# Mutating a minibinder against a Spartinivicinus bulb-type lectin domain-containing protein

The target was a bulb-type lectin domain-containing protein from Spartinivicinus.

Target sequence: MSNARALNSGQVLLPTNPQDKKNINEGLVSPNNQFQLQYQNDGNIVLYEQLSKAPREVVQNGGTNHKITPATSYAIVAGNKDLDGKYNGRLVIVDNGSAFWYTDAQGPNNCNLYLNNDGALYFALSEDGSKTIVDIAKGTFVSSEKRAKAS

Starting binder sequence: MSSSSSSSSGIVDLSDPSQAREFVYNMLKANLESDEAKNPEDLKRFLKNLKFLLEDEELKERIEEILEKLDEGNLEEAIESAKEFAEELKS

The two are predicted to dock like this:
Amino acid sequence: MSNARALNSGQVLLPTNPQDKKNINEGLVSPNNQFQLQYQNDGNIVLYEQLSKAPREVVQNGGTNHKITPATSYAIVAGNKDLDGKYNGRLVIVDNGSAFWYTDAQGPNNCNLYLNNDGALYFALSEDGSKTIVDIAKGTFVSSEKRAKAS
Amino acid sequence: MSSSSSSSSGIVDLSDPSQAREFVYNMLKANLESDEAKNPEDLKRFLKNLKFLLEDEELKERIEEILEKLDEGNLEEAIESAKEFAEELKS
């Protein structure tokens, strides 16, 4: 039995509207259905707990107070796919082709992001591999100059 | 055949051809409707990032054709090629 769910290489996490009831189960959800990592239309990335209750309780929050274009935005664990190796092994929020936020935590290149049944987020090459604990409250915003000004 | 049953809502598996096509369509449509598609540097960055995400060689080759038009300074042709690609994906 798997104790964790992964956002794997080759997968992206799309932003959702957290106030839409059909969105309440969207994102990366632990196998026991008690923890959820959700990227949201307002640029927040949130770890919730106690999904069987209403409302969901926030455990961790990152990527806040940053305007995004939801239709061209996503979160991904960066690897050999990105243009700048500093993103490798980090959870990165990309908006319209540019990184705008990334986790301070960094795993090995091409790692996955796991969310386990205890609500821990970690980077690892496999579910049972060496873990780098992830705290999404600890992240870094990228300068808007690198994101090409829309206005 | 569509295999949307394997994905959680809000997660796209780009190794699945059906999910990759839908993702690329939505990304292209949104970018082309934005003012950023009118700036060749912004469009080029967007397409390069999109190409790097994909595993599907057919999708990557089609994006490269658009990028080649941008490299030649042909913004209008690149936009038209991107629109044609989006229409192919819609079907």

All structures, and all verdicts on whether a mutation strengthened, weakened or maintained binding, were computed rather than measured.

1. The first candidate carried S8A/A30R. Binder loop residue S8 had no stable contact, while A30 in helix 1 rested against target A71. It scored far below the starting design, which remained the template. A8 only grazed target E26, and R30 still met A71, but binder N31, E36 and F46 all lost target N96. The long arginine may have disturbed this patch, although its effect was not isolated.

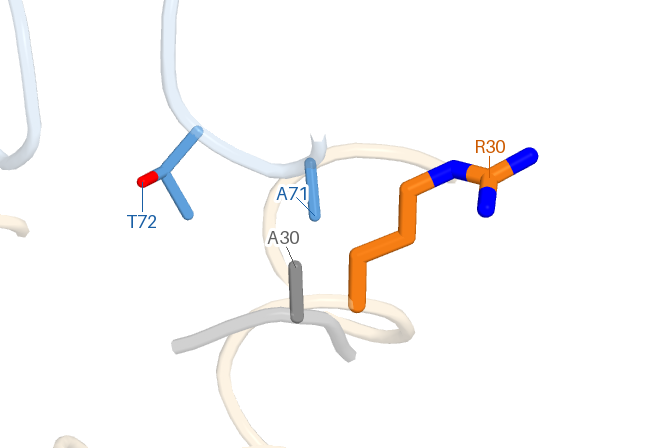
A30R is shown with target A71 and T72, with the old side chain gray, the new one orange and target residues blue. Each close-up shows one of several predicted models, with close polar atoms joined by dashes; the text counts only contacts that most of the models share.

2. F23Y/D42E changed a helix 1 phenylalanine that lay against target V12, L14 and Y74, and a helix 2 aspartate with no regular partner. The predicted effect was strongly negative. Y23 kept only target L14, and E42 brushed N96. Binder M27 lost target Y74, N31 lost its hydrogen bond to N96, and R45 shifted from G97 to N96. The added hydroxyl plausibly suited this hydrophobic patch poorly.

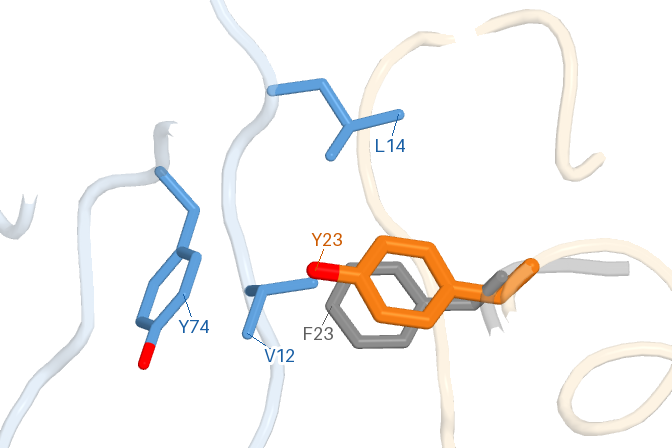
F23Y is shown with target V12, L14 and Y74.

3. The single mutation F46L replaced a helix 2 ring that contacted target T72 and N96. This candidate was a poorer predicted binder than the template. L46 retained only T72, and target N96 lost hydrogen bonds from binder N31 and E36 while gaining one from D42. The larger ring probably helped organize that polar network.

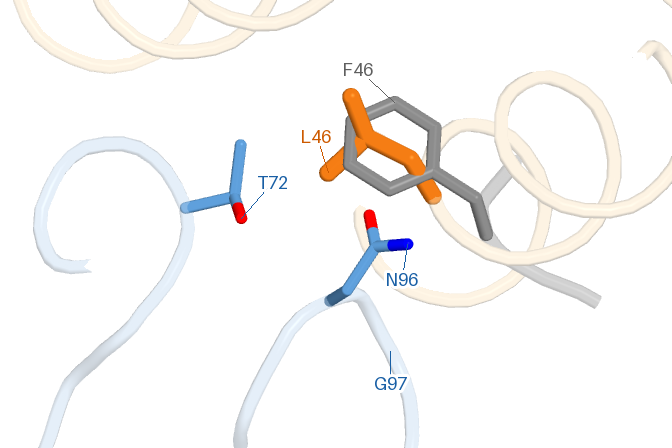
F46L is shown with target T72, N96 and G97.

4. A30L/N49T altered the alanine beside target A71 and a helix 2 asparagine that hydrogen-bonded to target Y74 and leaned on G97. By the score, it was far inferior to the template. The binder could not be placed reliably, so no contacts explained the result or separated the two mutations.

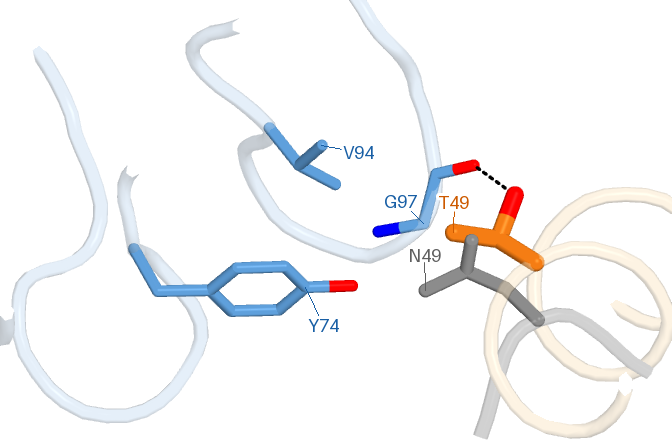
N49T is shown with target Y74, V94 and G97.

5. M27F exchanged a helix 1 methionine that spanned target T72 and Y74. It scored far below the template. F27 reached only T72, binder F23 also lost target Y74, and binder N31 no longer bonded to target N96. A rigid ring apparently could not fit where the flexible methionine had, even though both are hydrophobic.

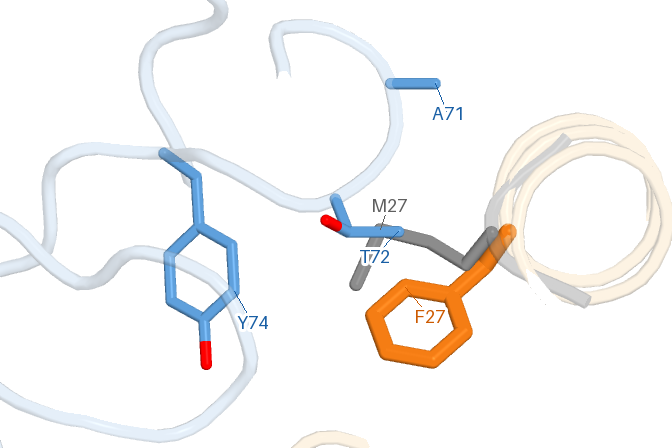
M27F is shown with target A71, T72 and Y74.

6. L53A shortened a helix 2 leucine that sat against target Y74. The predicted effect was negative. A53 still touched Y74, while binder N49 moved its hydrogen bond from that tyrosine to the backbone of target G97. Alanine probably covered less of the aromatic ring, so the surviving contact was worth less.

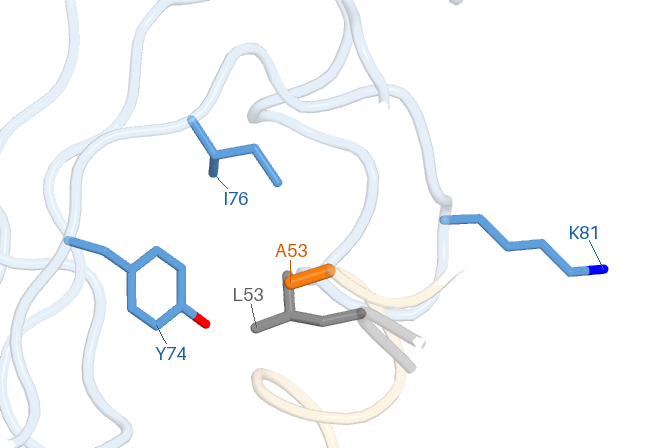
L53A is shown with target Y74, I76 and K81.

7. I11A/F46M changed the binder's strand isoleucine, nestled among target L7, Q11, L13, G27 and L28, and the phenylalanine against target T72 and N96. The candidate was a much poorer predicted binder. No dependable bound arrangement emerged. Removing most of a well-packed side chain at position 11 was a plausible cause, but F46M could also have contributed.

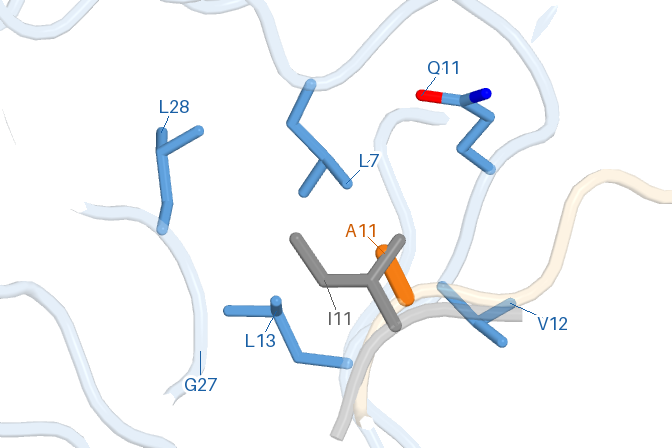
I11A is shown with target L7, Q11, V12, L13, G27 and L28.

8. R45Q/F46L altered neighbors in helix 2. R45 had contacted target G97 and hydrogen-bonded to S98, while F46 had met T72 and N96. The pair scored far below the template. Q45 kept G97 without the S98 bond, and L46 only skimmed N96. Binder I11 lost target L28, and binder E36 lost its bond to N96. Since F46L alone had cost less, losing the arginine's reach or charge probably added to the damage.

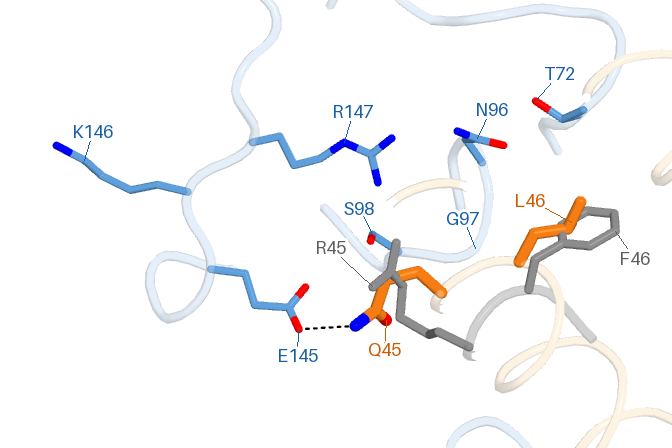
R45Q/F46L is shown with target residues including T72, N96, G97, S98 and E145.

9. I11L/R45K made conservative exchanges at the isoleucine in the target's L7, L13 and L28 patch and the arginine beside target G97 and S98. The result was inferior by the score. K45 preserved both of arginine's contacts, whereas L11 held target L7, Q11 and L13 but lost G27 and L28. This suggested, without proving it, that isoleucine's branching fitted the patch better.

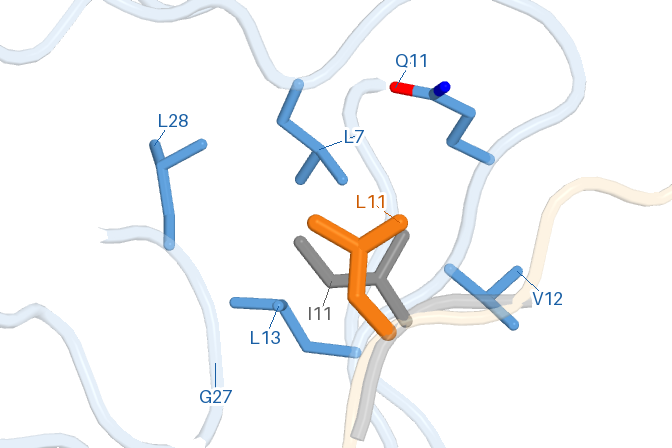
I11L is shown with target L7, Q11, V12, L13, G27 and L28.

10. G10V/S15Y changed the loops flanking the binder's strand. Binder G10 had a backbone hydrogen bond with target L14, and S15 scarcely reached target G10. The predicted effect was positive, and this candidate became the template. V10 kept the bond and added packing against target L13, L14, E26 and G27, while Y15 lay over target S9 and G10. The extra buried surface, from either or both, apparently outweighed a lost backbone bond between binder S9 and target G27.

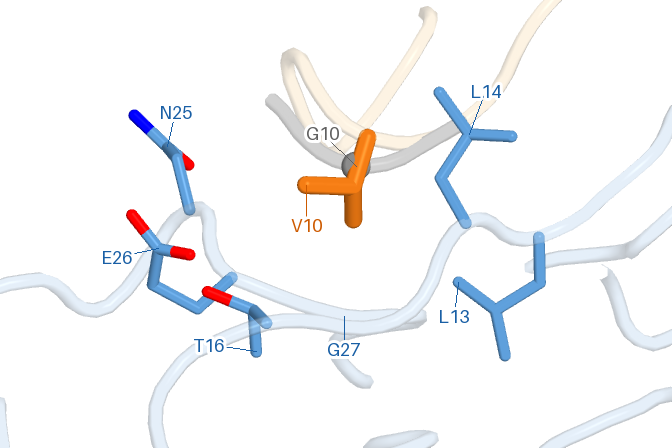
G10V is shown with target L13, L14, T16, N25, E26 and G27.

11. S9L/A30E replaced a binder loop serine that grazed target N25 and the alanine on target A71. It scored below the new template. L9 only brushed target L14, and E30 contacted A71 and T72. Binder Y15 lost target S9, L53 gained I76, and N49 traded its Y74 bond and G97 packing for a bond to the G97 backbone. Fitting in a larger, charged residue at position 30 may have shifted the interface.

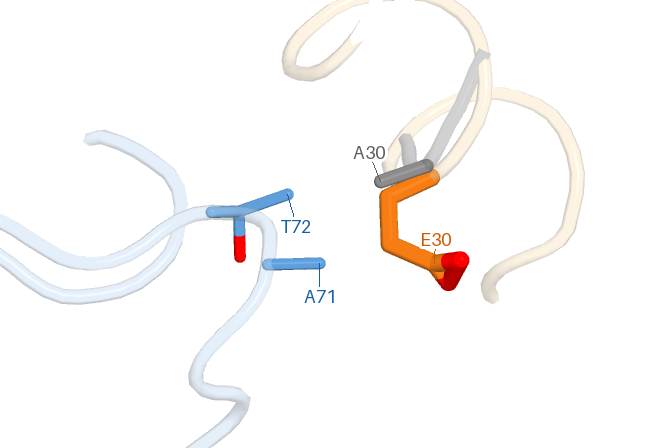
A30E is shown with target A71 and T72.

12. A30V/L53N mutated one residue in each of helices 1 and 2, which touched target A71 and Y74 respectively. The predicted effect was strongly negative. V30 reached target A71 and T72, and N53 hydrogen-bonded to Y74 and met I76. These added contacts did not explain the drop. One possibility was that burying a polar amide cost more than its hydrogen bond returned.

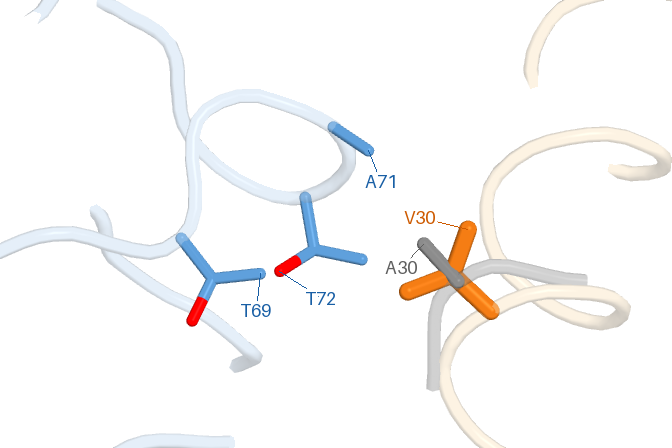
A30V is shown with target T69, A71 and T72.

13. N49R replaced the helix 2 asparagine that bonded to target Y74 and lay against G97. The candidate was a better predicted binder and became the template. R49 formed a salt bridge with target D82, contacted V94 and G97, and hydrogen-bonded to the G97 backbone. Arginine likely suited the site because its long chain could cover the valine while its positive tip reached the aspartate.

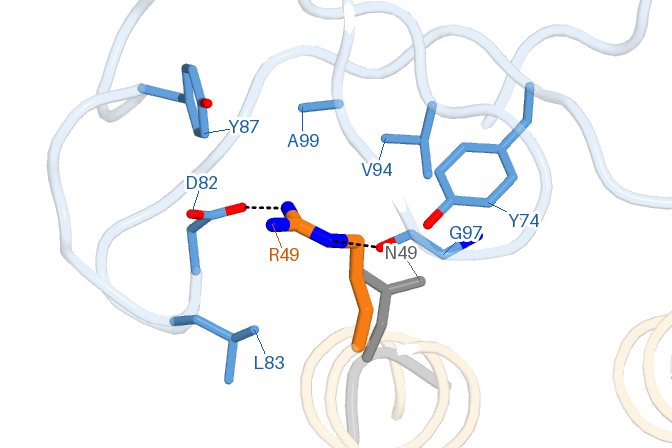
N49R is shown with target residues including Y74, D82, V94 and G97.

14. L14H changed the binder leucine just past the strand, whose backbone hydrogen-bonded with target G10. It was far inferior to the template by the score. The modelled placement was too uncertain to reveal new contacts or a cause. The leucine side chain may have supported the binder's own fold, holding the strand in position.

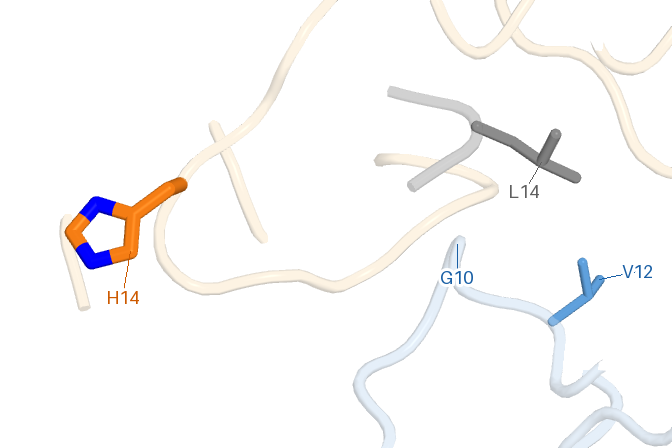
L14H, laid onto the earlier design's pose, is shown with target G10 and V12.

15. S8G/Y15N altered two binder loop residues. S8 by now bonded to the backbone of target N25, and Y15 covered target S9 and G10. The predicted effect was about neutral, and the template was kept. G8 only grazed target N25 and E26, and N15 made little contact with target S9 and G10. The tyrosine thus looked dispensable, hinting that V10 had mattered more in candidate 10. However, binder K60 also moved away from the like-charged target K81, which could have offset a loss.

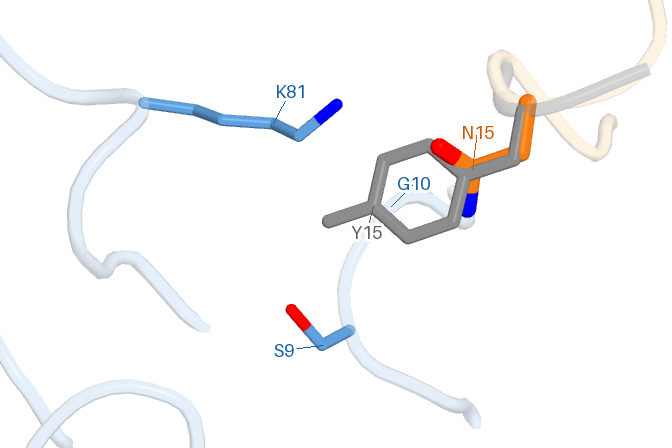
Y15N is shown with target S9, G10 and K81.

16. S34T/E41K changed a loop serine that lightly touched target N96 and a helix 2 glutamate with no lasting target contact. It scored above the template and replaced it. T34 hydrogen-bonded to N96, K41 still had no steady partner, and binder K60 no longer sat near target K81. The new bond was a plausible reason, though the altered charges might also have helped.

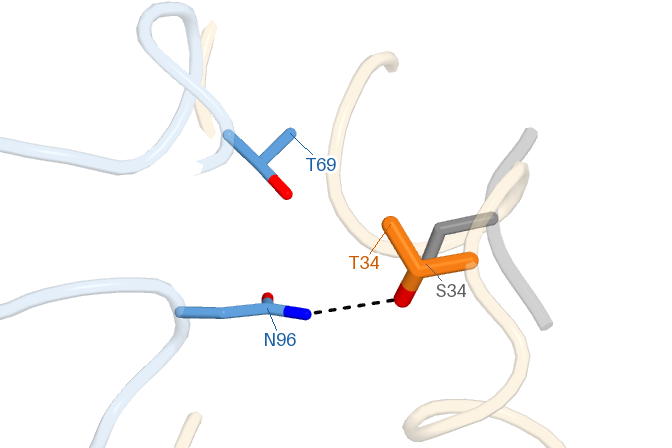
S34T is shown with target T69 and N96.

17. A30I/R45K mutated the alanine on target A71 and the arginine that, in this template, contacted target G97 and formed a salt bridge with E145. The candidate was a poorer predicted binder. I30 touched target A71 and T72, K45 bonded to S98 but gave up G97 and E145, and binder E36 lost its packing against N96. Either the missing salt bridge or crowding at position 30 could have been responsible.

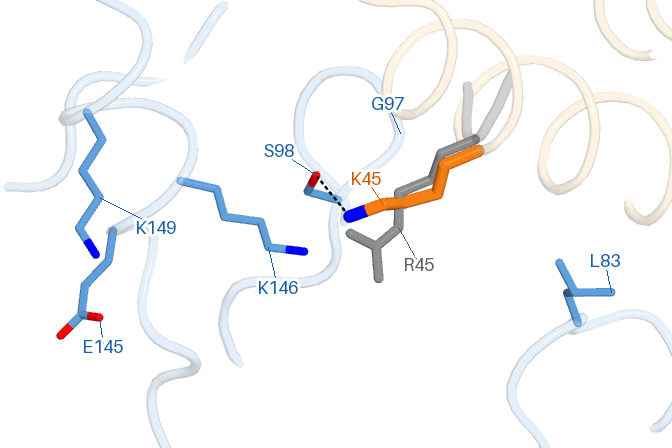
R45K is shown with target residues including G97, S98 and E145.

The best design was candidate 16, which carried G10V/S15Y/S34T/E41K/N49R. It scored far above the starting design, and its interface was predicted with confidence.

Final binder sequence: MSSSSSSSSVIVDLYDPSQAREFVYNMLKANLETDEAKNPKDLKRFLKRLKFLLEDEELKERIEEILEKLDEGNLEEAIESAKEFAEELKS

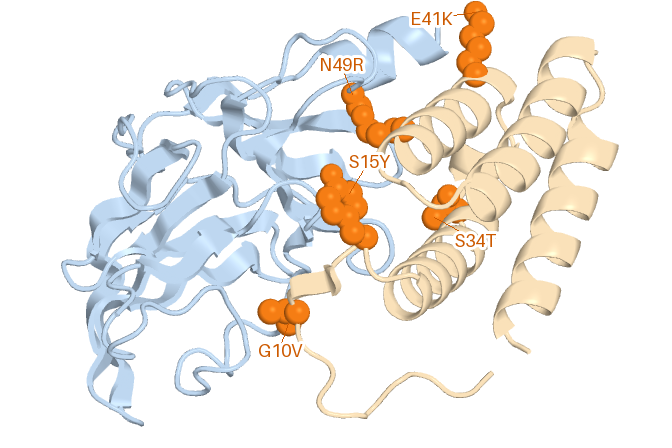
The final complex is shown with the target pale blue, the binder pale orange and the side chains that differ from the start as orange spheres.

For this target, the predictions favored a short binder strand and its flanking residues, paired through the backbone with target G10, V12 and L14. Branched hydrophobic side chains suited binder positions 10 and 11, with leucine retained at 14. Around target Y74, they favored binder F23, a flexible M27 and a full-sized L53. Target N96 was best served by hydrogen bonds from binder N31, T34 and E36, with the F46 ring alongside. Long, positive arginines at binder positions 45 and 49 complemented the acidic target residues E145 and D82, while binder K48 and F52 covered target L83.

The predictions disfavored a ring at binder position 27, histidine at 14, and smaller side chains at 46 or 53. Candidates that replaced I11 or R45, added a hydroxyl to F23 or enlarged A30 also scored lower, although each carried a second mutation. Predicted binding improved when the existing hydrophobic side chains were left in place and new packing, hydrogen bonds or complementary charge were added around them.